# Fitting a minibinder to a DUF1016 surface

How does a small helical protein grip a surface that is both charged and greasy? Our target, a DUF1016 N-terminal domain-containing protein from Myceligenerans, sets arginines beside leucines and alanines, with loops on either side. A partner has to cover the hydrocarbon while leaving the polar groups satisfied. Every structure and outcome we discuss is computed rather than measured.

The target sequence: MTMTTTRPATVEPVGYTEFYETLRTRLREGRLRAARAANIELLLVYWRTGSELLERDGEFGWGTKAAERISEDVHRDFTAKGWTPDDILRMRQFAEAWPDSEAITRGPIGLLPWEHITVLLDQLDTREGRDRYAAKAIKHGWSPTTLAHAIEHEPRRRLTECLVDRRVVGGHGFEVPSA

The starting binder, a three-helix design of 73 residues: SKKKYESALMDFINAFFSDLLDLQQAKEGGVSKEERLDRFESKEKEMREEQEKYGFSEELVDDLISILKEEAE

Co-folded model of the target and the binder:
């Protein structure tokens, strides 16, 4: 007595499912690589802007008033939600906090969107603390809001059974200037 | 103007890439699916607001939102 063991897929070529799964994975990974590259390029624009402002620190006219003028000119020429005077001063702080741009291209902060970096700059004042929390945010996939809460509550954790709110609601969107 | 529309579109695409990176890192970091979907819904809302403000193609915006949703799931 003979038994039929297998029926081919009715409408698929032989090996199609495996072929397509490989293609789908490759497409998804390609999109993620593009996103990482775009983030690095934007951070490098911010870093170089900040580095050039640091070179002019203390020169007449290159303080807060220059940040205001840069902001006005960028918004005149581009549609951008960021590039406020405060953001531009944060770009200066960014280049001061990480004086070597390889921190972006070869280090973990290149994986962080700008909003995360602004949280690190606003809420921490040492390179060591900023690098530590950058690594934590990447490892745990923290939103900028969760990152800010983690920084704020770390001393409370050592003093009490301080609880980070486990139901943190997601924050606002990240603004990225157009080049 | 045409130049301001193009600048807004590039800014929108850059924001999309930032959002995709955020969702990917959340997934690799073990953030719950419920929280990843909540983040996605917030990003979708912002993208629709930008679409309405600048008149971006509905087909383009729908495609980008679909990509973000896939990553959040």

Each variant is built on the running best and compared with it.

## 1. p.Gln25Tyr

Introduced into the starting design, p.Gln25Tyr produces a predicted gain in binding. Gln25, on the binder's first helix, hydrogen-bonds to the backbone of target Leu111. Tyrosine keeps that bond, adds one to target Arg36, and rests against Leu111 and Ile138. A ring with a polar tip plausibly suits this mixed patch. We carry the change forward.

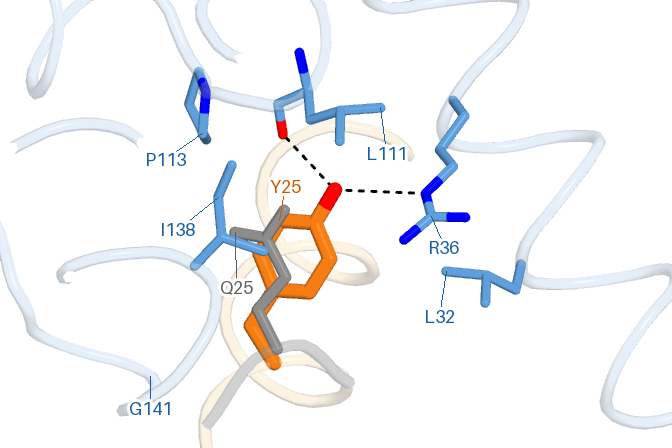
Here p.Gln25Tyr appears among target Arg36, Leu111 and Ile138, with the old side chain gray, the new one orange and target residues blue. These views use one predicted model apiece and draw its polar contacts as dashes; the discussion ignores those that don't recur across predictions.

## 2. p.Phe17Asn, p.Asp19Asn and p.Ser57Asp

When introduced together, p.Phe17Asn, p.Asp19Asn and p.Ser57Asp improve predicted binding. Phe17, on the first helix, covers target Ala34, Ala35 and Ala38, whereas asparagine reaches only Ala35. Positions 19 and 57 have no lasting target contact before or after. Binder Ser18 now meets target Pro113, while Tyr25 loses its bond to the target's Arg36. The interface may be resettling, but we cannot credit any one change. All three stay.

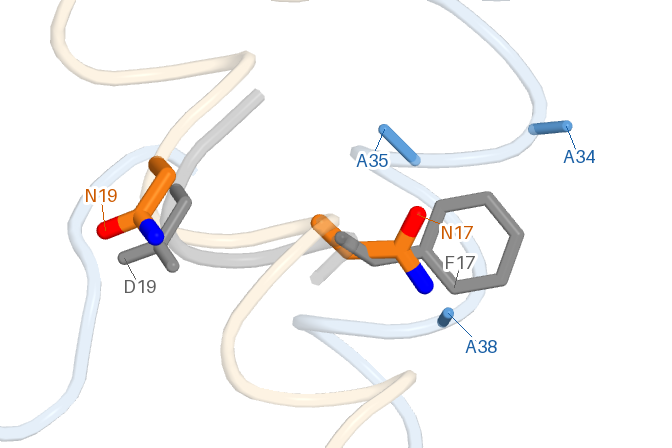
The changes p.Phe17Asn and p.Asp19Asn, with target Ala34, Ala35 and Ala38.

## 3. p.Lys4Arg, p.Leu21Tyr and p.Tyr25Phe

Predicted affinity after p.Lys4Arg, p.Leu21Tyr and p.Tyr25Phe is sharply reduced. In the running best, these first-helix positions all engage the target: Lys4 bonds with Arg76 and Thr79, Leu21 lies against Ala35, Arg36 and Asn39, and Tyr25 bonds to the Leu111 backbone. The variant cannot be placed reliably, so we have no new contacts to read. Crowding at 21 or the missing hydroxyl at 25 could contribute. We discard it.

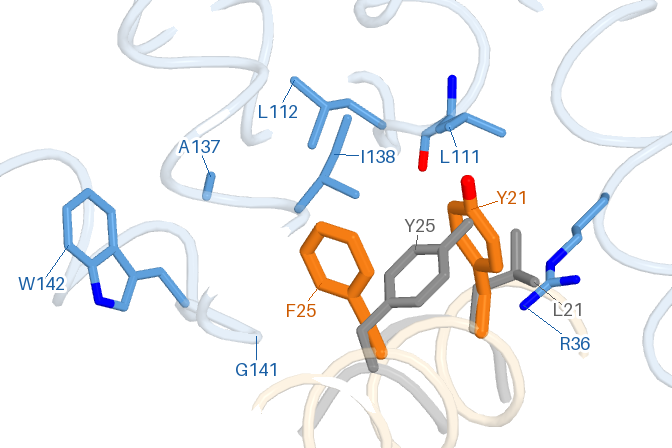
The changes p.Leu21Tyr and p.Tyr25Phe, with target residues including Arg36, Leu111 and Ile138.

## 4. p.Gln24Ala

By prediction, p.Gln24Ala probably enhances recognition of the target. Both side chains sit on the first helix against target Leu32, so the contacts alone do not explain the gain. Perhaps a methyl group suits that leucine better than a flexible amide, and alanine also favors a helix. This becomes the running best.

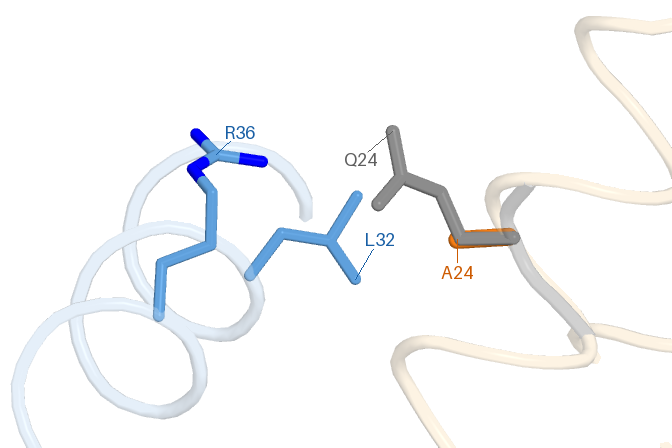
The change p.Gln24Ala beside target Leu32 and Arg36.

## 5. p.Arg39Tyr

Introduced into the running best, p.Arg39Tyr produces a predicted loss in binding. From the second helix, binder Arg39 hydrogen-bonds to the backbone of target Gly141 and leans on Ser143. Tyrosine sustains neither contact, presumably because a rigid ring cannot reproduce arginine's flexible reach to a backbone carbonyl. Arginine stays.

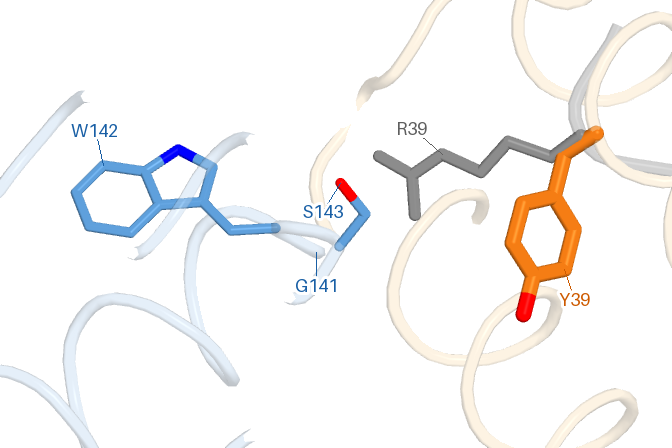
The change p.Arg39Tyr near target Gly141, Trp142 and Ser143.

## 6. p.Ser18Gly

When introduced into this binder, p.Ser18Gly has essentially no effect on predicted binding. Ser18, midway along the first helix, rests on target Pro113, which glycine only grazes. That contact apparently contributes little. The running best is unchanged.

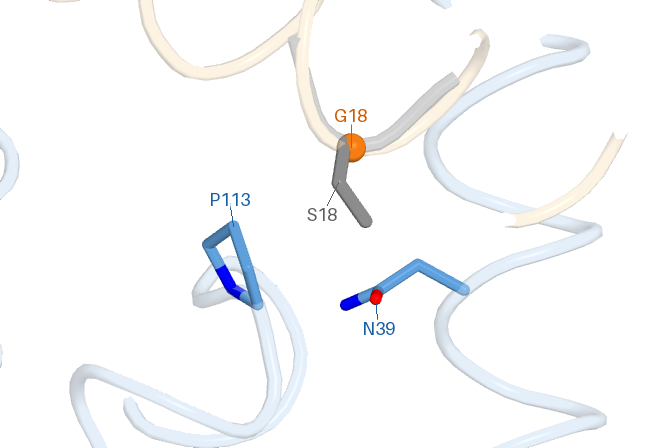
The change p.Ser18Gly with target Asn39 and Pro113.

## 7. p.Lys4Asn, p.Tyr25Phe and p.Val61Thr

Computed affinity after p.Lys4Asn, p.Tyr25Phe and p.Val61Thr is greatly reduced. Binder Lys4 bonds to the target backbone at His75, Arg76 and Phe78; the shorter asparagine retains only the main-chain bond to Thr79. Phe25 still touches target Leu111 but has no hydroxyl for its backbone. Position 61, on the third helix, stays off the interface. Lost hydrogen bonds at both ends of the first helix are a plausible cause, though we cannot apportion the damage. The variant is dropped.

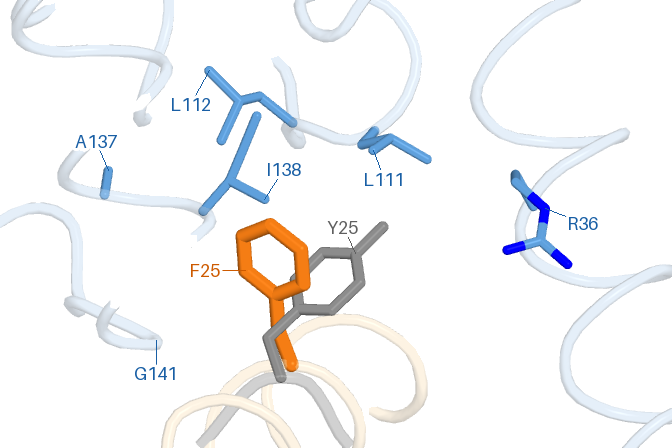
The change p.Tyr25Phe among target residues including Leu111, Leu112 and Ile138.

## 8. p.Gly29Tyr

The model suggests that p.Gly29Tyr severely impairs recognition. Gly29, at the end of the first helix, skims target Lys139, His140 and Gly141. Tyrosine makes fuller contact with Lys139 and His140, so more contact need not mean a better design. The ring may crowd this close approach, or the helix may need glycine's flexibility to turn. We keep glycine.

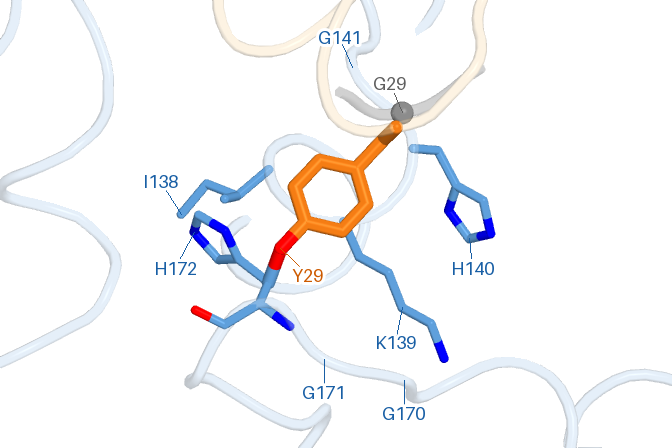
The change p.Gly29Tyr beside target Lys139, His140 and Gly141.

## 9. p.Leu21Gln

Introduced into the running best, p.Leu21Gln produces a large predicted loss in binding. Glutamine touches the same target residues as leucine: Ala35, Arg36 and Asn39. The likely difference is chemical, since an amide enclosed here gives up water without gaining a hydrogen bond to the target. Leucine remains.

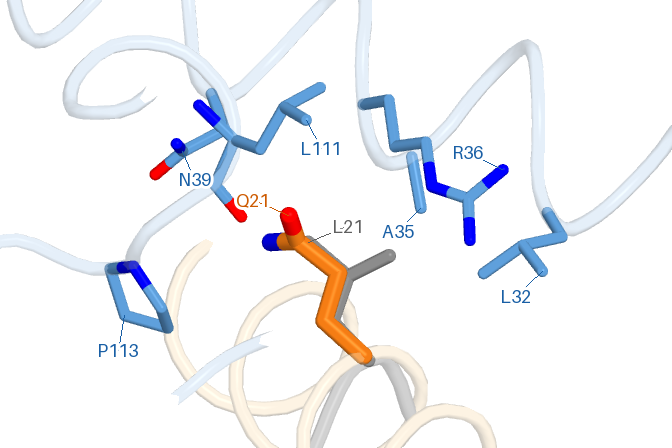
The change p.Leu21Gln among target residues including Ala35, Arg36 and Asn39.

## 10. p.Leu20Ser and p.Leu21Phe

When introduced as a pair, p.Leu20Ser and p.Leu21Phe badly impair predicted binding. Binder Leu20 normally covers target Arg31 and Leu32, with Leu21 next door on the same target helix. No trustworthy arrangement emerges for the variant. Serine may leave a gap and phenylalanine may fit poorly, but the effects are inseparable. Both leucines stay.

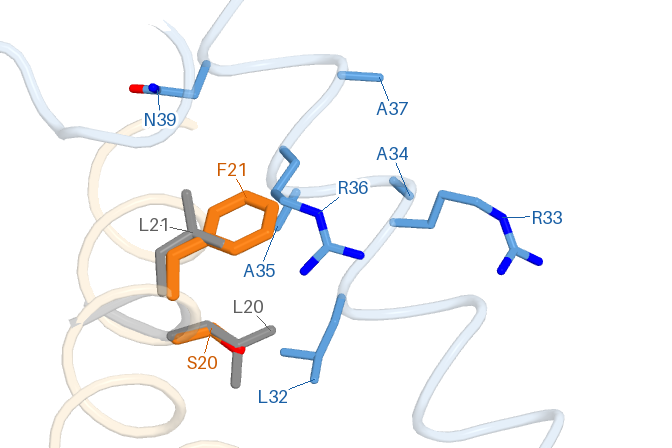
The changes p.Leu20Ser and p.Leu21Phe, laid onto the earlier design's pose, with target residues including Leu32, Ala35 and Arg36.

## 11. p.Tyr54His and p.Ile67Gln

Predicted affinity after p.Tyr54His and p.Ile67Gln is improved. On the second helix, histidine only brushes target Thr79, where tyrosine sits against it. On the third, glutamine preserves isoleucine's contact with target Arg31 and adds a hydrogen bond. An amide oxygen is a natural partner for arginine, which makes this an attractive explanation, though neither change is tested alone. Both enter the running best.

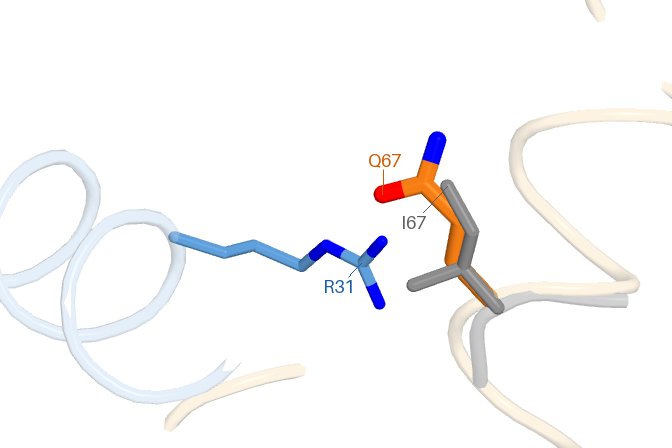
The change p.Ile67Gln beside target Arg31.

## 12. p.Glu44Lys, p.Glu52Lys and p.Gln67Ile

According to the model, combining p.Glu44Lys, p.Glu52Lys and p.Gln67Ile probably impairs recognition. Isoleucine still touches target Arg31, but the hydrogen bond goes, and a new salt bridge from binder Glu28 to target Arg28 evidently fails to compensate. Positions 44 and 52, on the second helix, hold no target contact either way, yet making them positive could disfavor an arginine-rich partner. We adopt none of these.

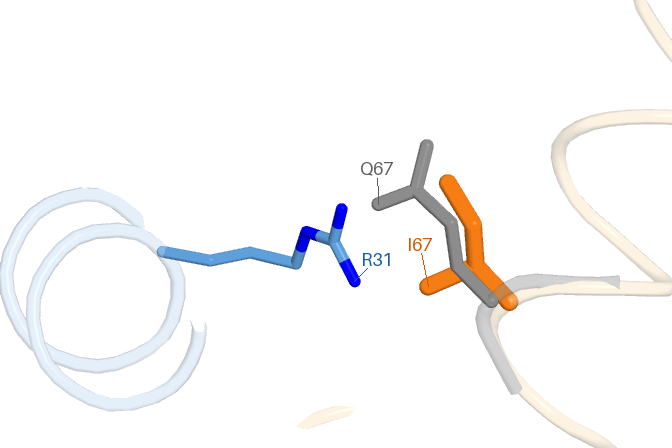
The change p.Gln67Ile next to target Arg31.

## 13. p.Asp38Glu

Introduced into the running best, p.Asp38Glu produces no net change in predicted binding. This second-helix position keeps its charge and engages the target in neither form, so the result is unsurprising. Aspartate stays.

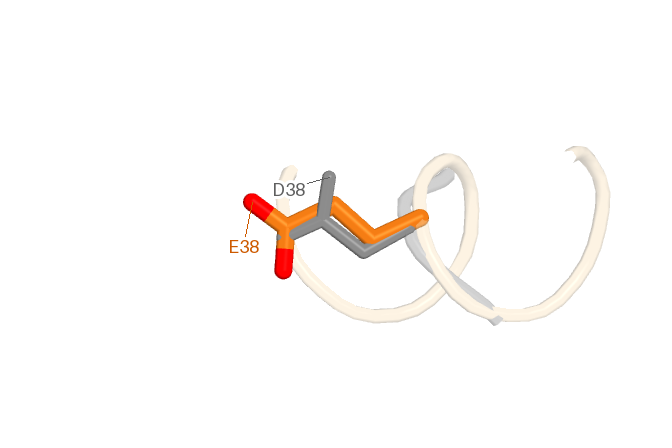
The change p.Asp38Glu, with no target residue close enough to draw.

## 14. p.Lys3Ile

When introduced into this binder, p.Lys3Ile has no appreciable effect on computed binding. At the start of the first helix, either side chain merely grazes target Asp77. The lysine's charge seems to earn little there, and the running best stands.

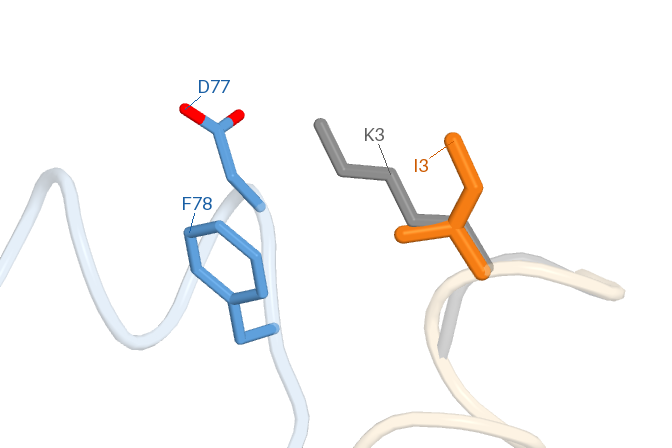
The change p.Lys3Ile near target Asp77 and Phe78.

## 15. p.Leu20Gln and p.Glu71Asp

Modelled affinity after p.Leu20Gln and p.Glu71Asp is reduced. Leucine's contact with target Arg31 and Leu32 gives way to a faint touch on Arg31 and Ala35. On the third helix, aspartate loses glutamate's salt bridge to target Arg28, presumably because it is shorter. Either loss could matter, and we keep neither change.

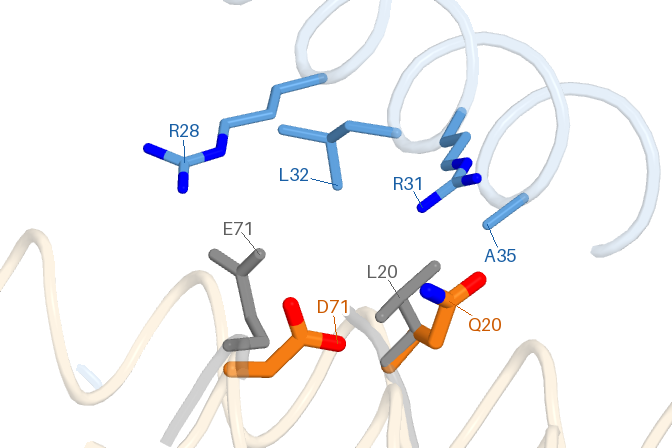
The changes p.Leu20Gln and p.Glu71Asp with target Arg28, Arg31, Leu32 and Ala35.

## 16. p.Lys27Pro

The prediction is that p.Lys27Pro strongly impairs recognition. Binder Lys27 has only a glancing contact with target Arg28, and losing it hardly explains the result. More likely, proline, which lacks a backbone NH, distorts the first helix near Ala24 and Tyr25. Lysine is retained.

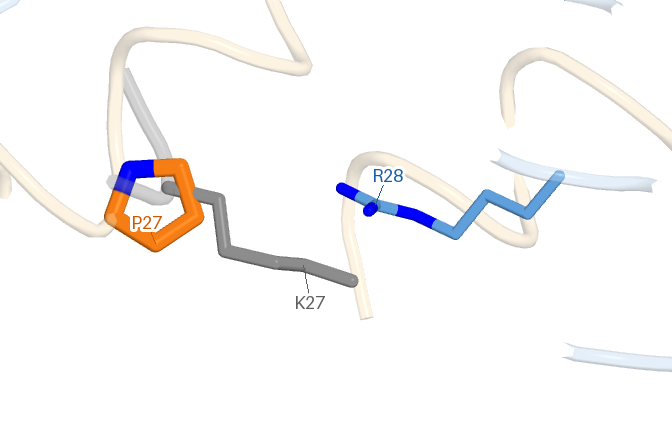
The change p.Lys27Pro near target Arg28.

## 17. p.Ala26Leu

Introduced into the running best, p.Ala26Leu produces a large predicted loss in binding. Alanine, late in the first helix, just reaches target Gly141, while leucine presses against it. Meanwhile, binder Val31 loses its contact with that glycine and binder Arg39 loses its hydrogen bond. The larger side chain seems to wedge its neighbors away. Alanine stays.

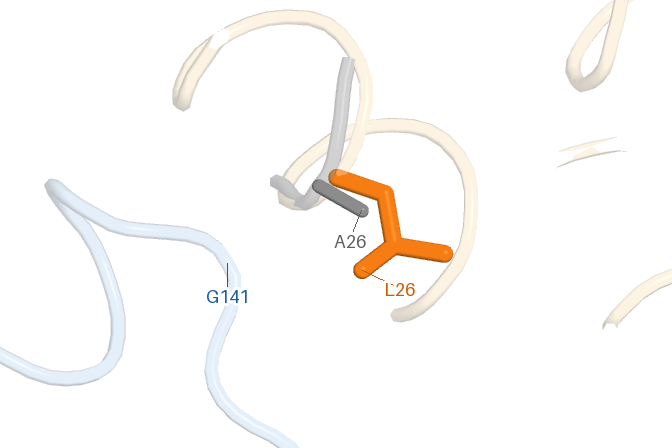
The change p.Ala26Leu beside target Gly141.

## 18. p.Lys3Glu

When introduced into this binder, p.Lys3Glu leaves predicted binding about the same. The faint contact with target Asp77 disappears. With positive, hydrophobic and negative side chains all faring alike, position 3 looks permissive. We keep lysine.

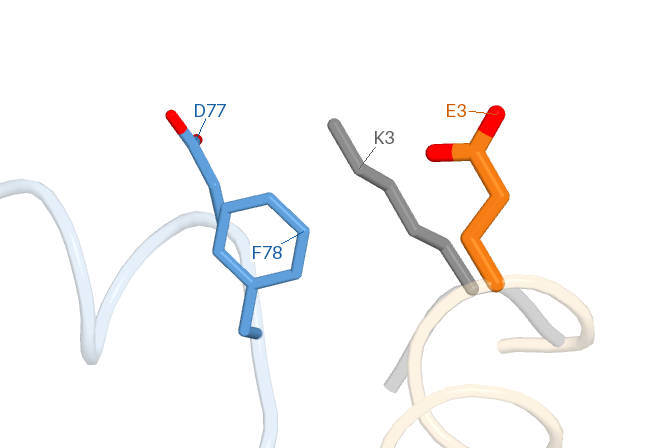
The change p.Lys3Glu near target Asp77 and Phe78.

## What this target wants

The best design overall is variant 11, carrying p.Phe17Asn, p.Asp19Asn, p.Gln24Ala, p.Gln25Tyr, p.Tyr54His, p.Ser57Asp and p.Ile67Gln. It is predicted to bind far better than the start, and its interface is modelled with confidence.

The final sequence: SKKKYESALMDFINAFNSNLLDLAYAKEGGVSKEERLDRFESKEKEMREEQEKHGFDEELVDDLISQLKEEAE

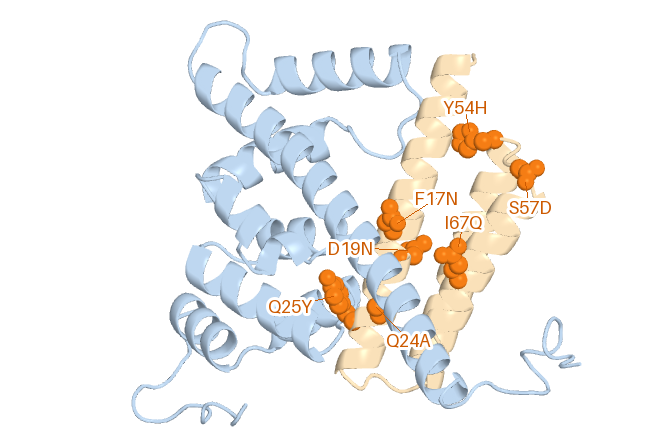
The final complex, with the target pale blue, the binder pale orange and side chains that differ from the start as orange spheres.

The predictions favor a first helix that presents hydrocarbon to the target's Arg31-to-Asn39 stretch: leucine at 21, alanine at 24 and probably leucine at 20. Beside these, they favor Tyr25, whose ring covers target Leu111 and Ile138 while its hydroxyl can bond to the backbone.

Around that center, they favor long polar side chains. Binder Arg39 reaches the target backbone at Gly141, and Lys4 reaches it at His75 and Arg76. Binder Gln67 and Glu70 meet target Arg31, Glu71 meets Arg28, and Glu50 meets Lys81. Of these, only Arg39 is tested alone.

Binder positions 3, 18 and 38 tolerate the changes tried. What the predictions tell us to avoid is an amide at 21, proline at 27, tyrosine at 39, and bulk at 26 or 29, where the target's surface around Gly141 appears to leave little room.